# Substitutions in a minibinder against ribonuclease P protein

The target is the ribonuclease P protein component from Parachlamydiaceae.

Target sequence: MRYSFSKLFRLRKRYQFQKFTHSSKRLIGRWITIEIVPNPLQMTRLGITVTKRYGKAHDRNRFKRITREAFRYCQSSLPLGQDLNVKPRVNAKQATSLDIYMDLIKLLSTNHHERGT

Starting binder sequence: GPVNLDEFSPSDLEILRRAIDWGLDVAKDPELDQEFIFLIYLSNGDLLVVWMSKDGEDDDGPNFTLTMKIIPKQQ

The predicted pose of the binder on its target:
């Protein structure tokens, strides 16, 4: 299902983006990096961010697609209440969705362990 | 299956709106190619997965397509 954003723009911007400045945590995997910021909501918000310097549109779309596939493998395992920003490392053009999934699980499990320190 | 927003509770719609607003705020840099996934547990326990991706630009700025899927809770 596709929706035009023009109808959604009528919903007044009620939740202003609060910059949880300087609270971000950066995790570095084999193929991706993840920036994490806590949020006060009962949901997970994930951004996949690819600079145009990474590659051509096909390359960028492929990374977004394999990252989407990776999240399907672990969506029930993701912690709530976090904003995540996933970025490719330069070698990610050679990664598969399983590679991205393994990075996600490794990094997000490690982040959970380091919560108290 | 197809997702019908008319069947959402007001609280579920508000959570969805907040997620979309966050994505729009984050997606302001034209040098970045961004896509967003929101995982939202609806009030009835189902999981709403929202994929928000750029779909070109027009005179009012970048356009986004939302693709939504409900994963029913298992009995």

Every structure and every effect on binding described here is computed, not measured.

## Round 1: P30E

Per the model, P30E probably makes little difference to affinity, so the starting design remains the incumbent, the best design so far. In a binder loop, P30 hydrogen-bonds through its backbone to target K52. Glutamate only grazes that lysine and forms no salt bridge, despite the opposite charges.

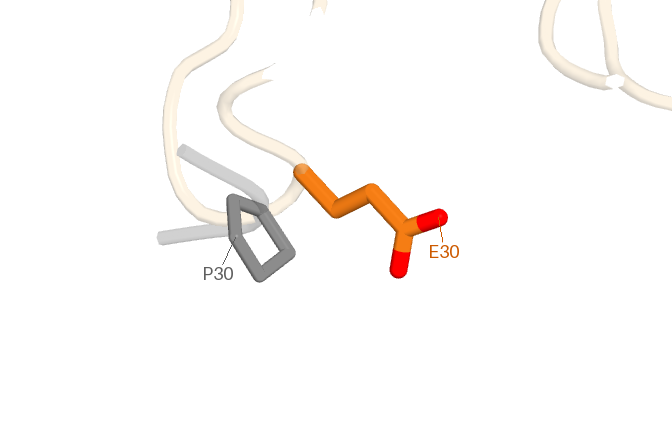
P30E, with the old side chain gray and the new one orange; target residues, blue in these close-ups, are too distant to appear here. These views use one predicted model apiece and draw its polar contacts as dashes; a bond that most other predictions lack is treated as absent in the text.

## Round 2: V3P

One would expect the V3P variant to bind about as tightly as the incumbent. The binder's loop residue V3 only brushes target M1 and Y3, and proline has no lasting contact, so there seems to be little to lose. V3 stays.

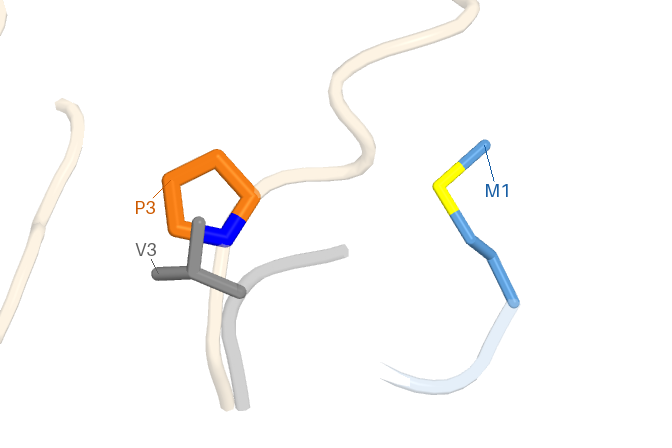
V3P beside target M1.

## Round 3: I15E and D33V

According to the prediction, I15E with D33V makes the binder worse at holding the target, and neither is kept. In the binder's first helix, I15 packs against target M43. In its first strand, D33 pairs backbones with target V50 and forms salt bridges to R60 and K64.

The variant cannot be placed reliably on the target, so its contacts are unknown. Putting a charge into a hydrophobic contact could hurt, as could removing an acid from between basic residues, but this round cannot separate the effects.

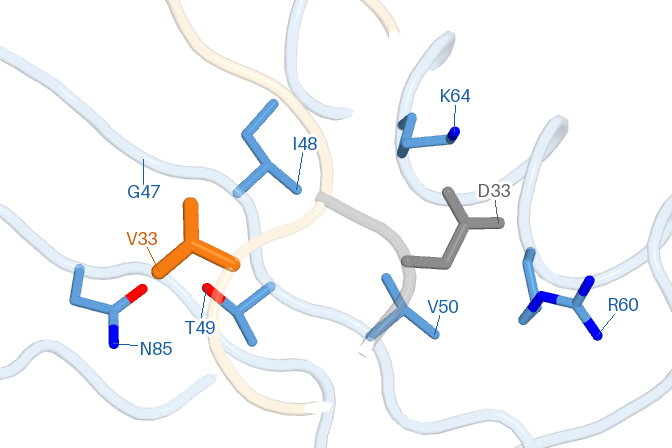
D33V, with the variant laid onto the incumbent's pose, near target residues including V50, R60 and K64.

## Round 4: I71V

Should the binder carry I71V, its affinity is predicted to hold roughly steady. I71, in the binder's third strand, just reaches target Q75, and the shorter valine gives up that marginal contact. The incumbent stands.

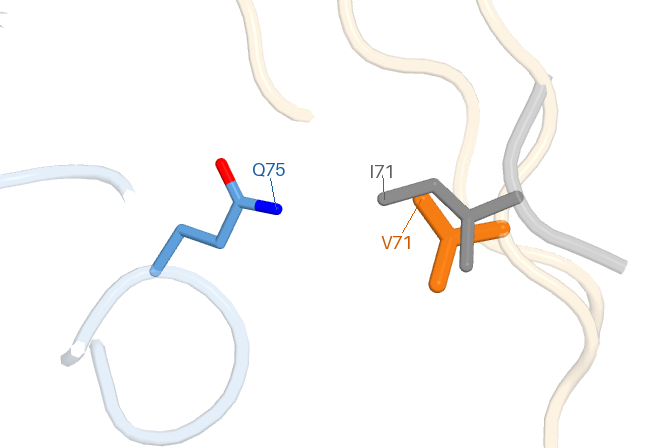
I71V beside target Q75.

## Round 5: D25E and V26M

Introducing D25E and V26M raises the predicted affinity greatly, and this variant becomes the incumbent. Both sit in the binder's first helix. Position 25 stays peripheral, skimming target K13 and F17 as aspartate, and Q16 and F17 as glutamate. Position 26 goes from a faint touch on target F17 to packing against target F20. Elsewhere, binder R18, W22 and D33 gain packing on target L41, L46 and V50, respectively.

Methionine is long, flexible and well suited to lying against an aromatic ring. That makes M26 a plausible source of the gain, although neither substitution is tested alone.

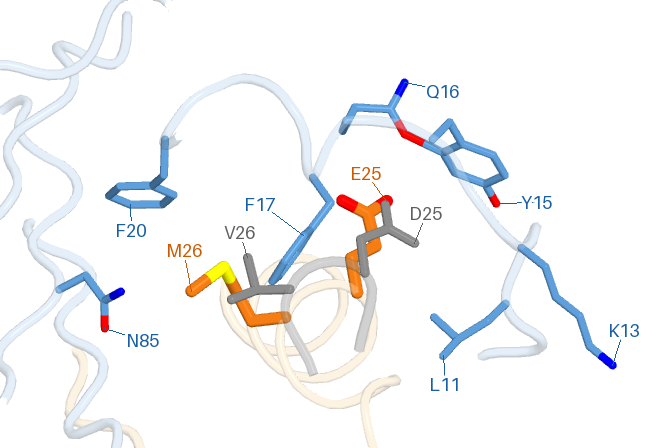
D25E and V26M among target residues including K13, Q16, F17 and F20.

## Round 6: F36R and F38M

Per the model, F36R with F38M probably lowers affinity sharply, so the pair is dropped. These phenylalanines of the binder's first strand rest on target G47 and R45, respectively, and their replacements make only glancing contact. The binder's helix also suffers: I20, W22 and M26 lose their packing on target F5, D83 and F20, in that order.

A broad ring can cover the backbone exposed at a glycine or lie along an arginine. The flexible replacements may fill those spaces poorly, though their separate costs are unknown.

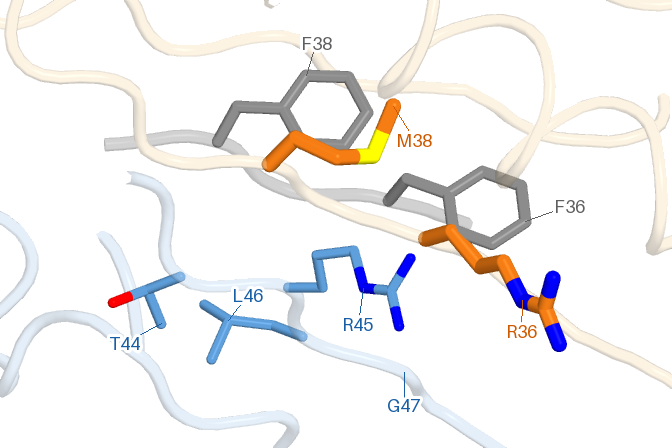
F36R and F38M with target T44, R45, L46 and G47.

## Round 7: L39M and F64Q

One would expect the variant with L39M and F64Q to bind more weakly than the incumbent, which stays. In the binder's first strand, M39 retains leucine's backbone pairing with target T44 and its packing on T44, Q75 and L78, but loses target F71. In the third strand, F64Q exchanges light contact with target Y3 and F5 for light contact with F9. Binder I20 also stops packing on target F5. Thinner hydrophobic packing, from either substitution or both, may explain the decline.

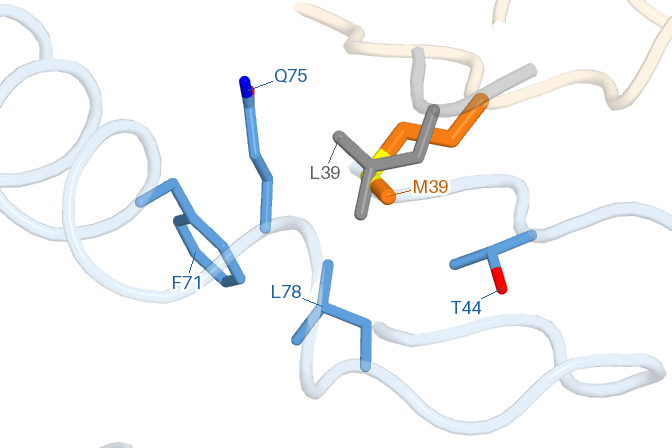
L39M with target T44, F71, Q75 and L78.

## Round 8: D58H

According to the prediction, D58H leaves the binder about as good at holding the target, and it is not adopted. The binder's loop aspartate lies at the fringe of target S4 and S6, while histidine finds no stable partner. Binder M68 gains packing on target Y3 as binder N63 loses a hydrogen bond to target S4, changes that may offset each other.

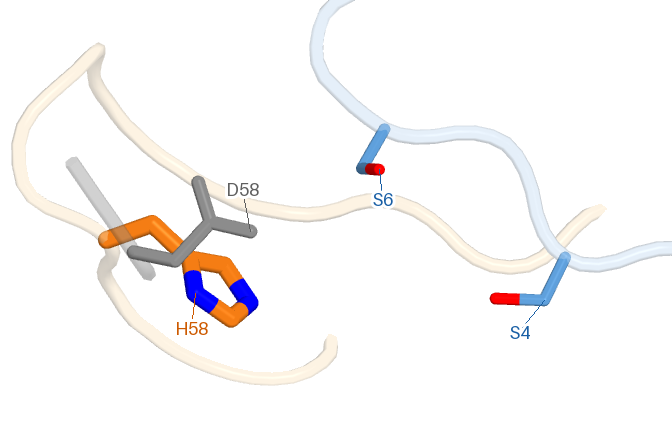
D58H near target S4 and S6.

## Round 9: E35D

Should the binder carry E35D, its affinity is predicted to rise, making this the new incumbent. Both acids, in the binder's first strand, pair backbones with target I48. The incumbent's glutamate packs and forms a salt bridge with target R68, whereas aspartate does so with target K64.

The shorter side chain keeps the charge and may hold it more favorably in this basic patch. The benefit apparently outweighs losses elsewhere: binder R18 and D33 stop packing on target L41 and V50, and binder N63 loses its hydrogen bond to target S4.

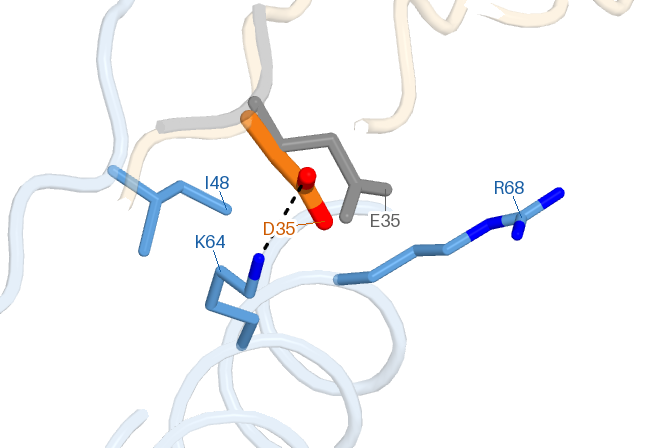
E35D with target I48, K64 and R68.

## Round 10: R18Y and D33E

Introducing R18Y and D33E lowers the computed affinity, and neither is carried forward. On the binder's helix, R18 only skirts target L41, M43 and R45, while tyrosine settles against target F17, L41 and M43. On the first strand, E33 preserves the backbone bond to target V50 and the salt bridges to R60 and K64, and adds packing on K64.

The contacts look richer, so they do not explain the result. Touching more of the target does not guarantee a better design.

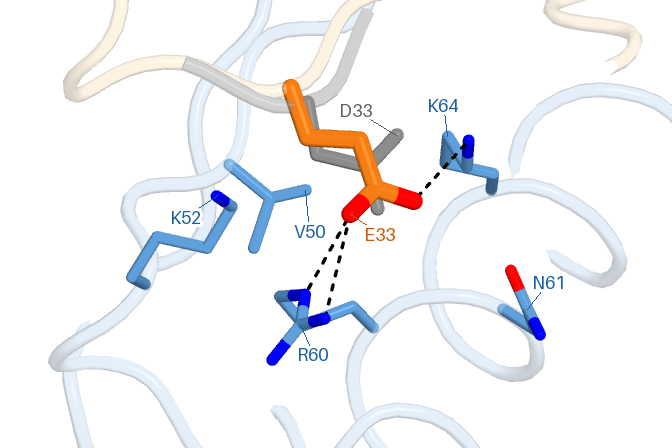
D33E with target V50, K52, R60, N61 and K64.

## Round 11: W22K

Per the model, W22K probably causes a large drop in affinity, so W22 stays. From the binder's helix, this tryptophan packs against target F17, F20, R45, L46 and D83. With lysine, no trustworthy arrangement of the complex emerges. A narrow, charged side chain presumably cannot replace a large ring system that spans the target's aromatic loop and neighboring strands.

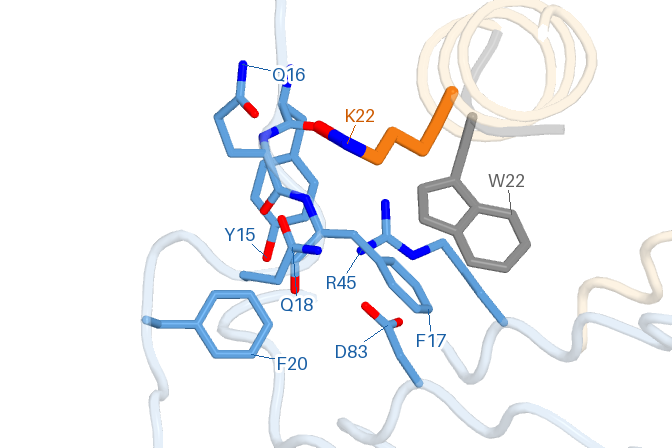
W22K among target residues including F17, F20, R45 and D83.

## Round 12: R18I

One would expect the R18I variant to bind more tightly than the incumbent, which it replaces. Where arginine hovers near target L41, M43 and R45, isoleucine packs against M43. A compact hydrophobic group likely suits that methionine, and removing a positive charge near target R45 may also help. Tyrosine removes that charge too, but in round 10 it comes with D33E, so its own effect is unresolved.

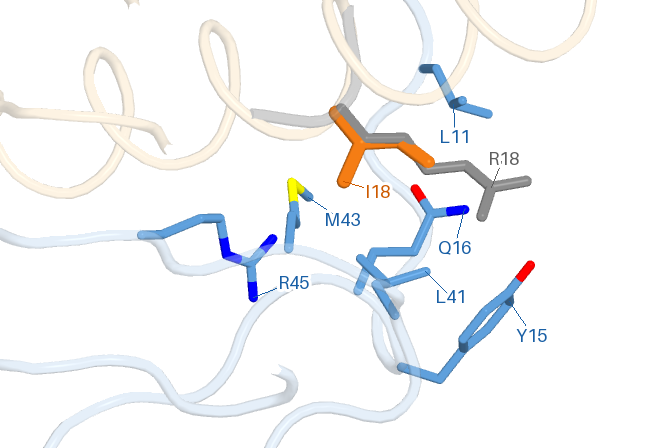
R18I among target residues including L41, M43 and R45.

## Round 13: E31T

According to the prediction, E31T makes the binder neither appreciably better nor worse at holding the target. This binder loop position bonds backbone to backbone with target K52, which either residue can do. New packing of binder L47 on target S76 and a salt bridge from binder E57 to target K52 bring no evident advantage. E31 is retained.

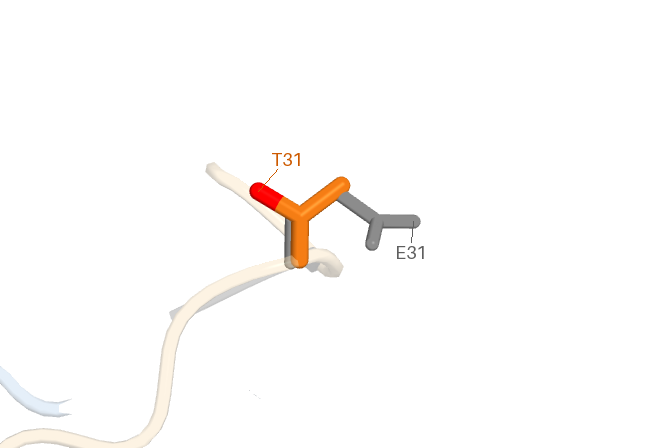
E31T, with no target residue near enough to be drawn.

## Round 14: S53I

Should the binder carry S53I, its modelled affinity rises, and the substitution joins the incumbent. Serine, in the binder's second strand, makes no consistent contact, but isoleucine reaches target R68 and packs against it. Arginine has a hydrocarbon stretch beneath its charged tip, which may be why a nonpolar neighbor suits it.

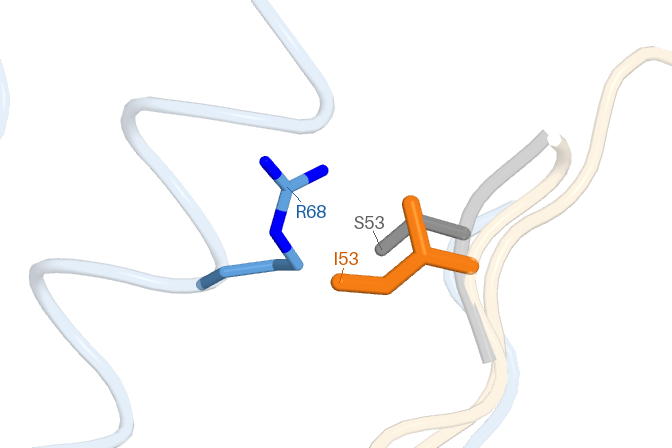
S53I beside target R68.

## Round 15: L24Y

Introducing L24Y keeps the predicted affinity about level, and the incumbent is unchanged. On the binder's helix, leucine packs against target F9, whereas the larger tyrosine only brushes S6 and F9. Binder I18 gains packing on target Y15, but binder R17 comes close to the similarly charged target R12. These gains and losses may roughly cancel.

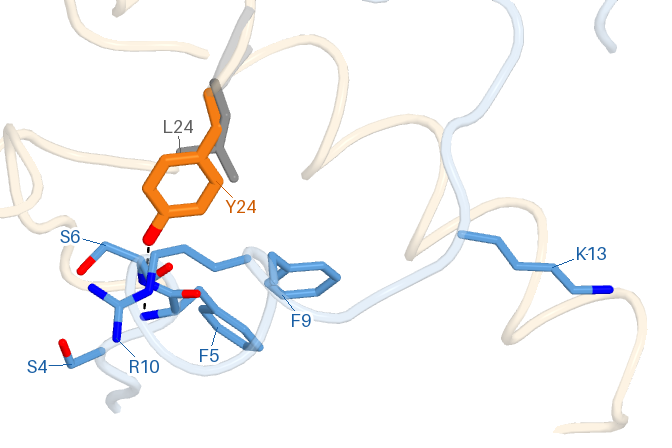
L24Y among target residues including F5, S6 and F9.

## Round 16: F38D

Per the model, F38D probably lowers affinity, so F38 stays. The ring on the binder's first strand lies against target R45, while aspartate scarcely reaches T44, R45 and L46 and forms no salt bridge. Binder Y41 gains a backbone hydrogen bond to target Q42, and binder L66 loses its packing on target F5. In keeping with round 6, this site appears to favor aromatic packing, even over a complementary charge.

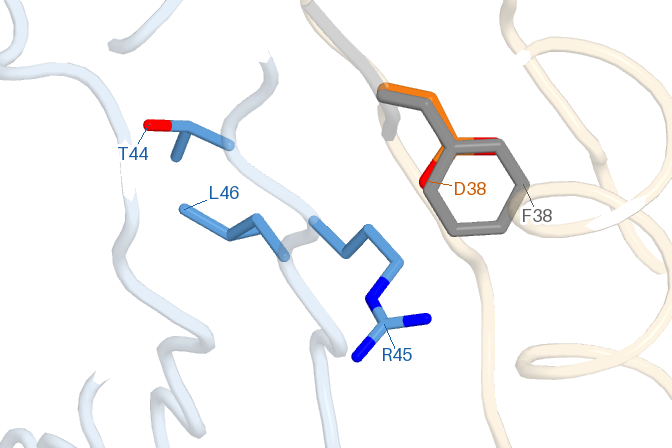
F38D with target T44, R45 and L46.

## The design with R18I, D25E, V26M, E35D and S53I

The best design overall carries these five substitutions and is predicted to bind far better than the start, with a confidently modelled interface.

Final binder sequence: GPVNLDEFSPSDLEILRIAIDWGLEMAKDPELDQDFIFLIYLSNGDLLVVWMIKDGEDDDGPNFTLTMKIIPKQQ

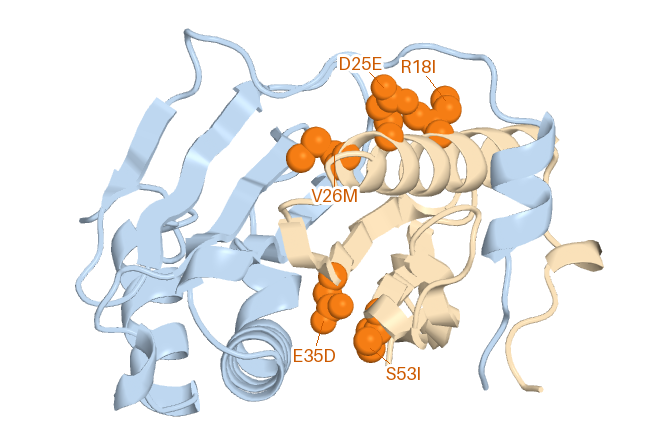
The whole final complex, with the target pale blue, the binder pale orange and side chains that differ from the start as orange spheres.

## What this target wants from a binder

The predictions favor a binder strand that pairs with the target's own, with backbone hydrogen bonds from binder positions 31, 33, 35, 37 and 39 to target K52, V50, I48, L46 and T44. Along it, they favor aspartates at 33 and 35 facing target R60, K64 and R68, and retaining the phenylalanines at 36 and 38 over target G47 and R45. Hydrophobic I37 and L39 complete this stretch against target F71, Q75 and L78.

On the binder's helix, the favored residues are tryptophan at 22 and methionine at 26, both against target F20, with the caveat that M26 is only tested alongside E25. Binder I15, I18 and A19 give target M43 nonpolar surroundings, and isoleucine at 53 adds packing on target R68.

The predictions argue against replacing binder W22 with lysine or F38 with aspartate. The paired substitutions suggest, less firmly, avoiding charge at 15 and 36 and the loss of the acid at 33. The changes tried at binder positions 3, 24, 30, 31, 58 and 71 make little predicted difference.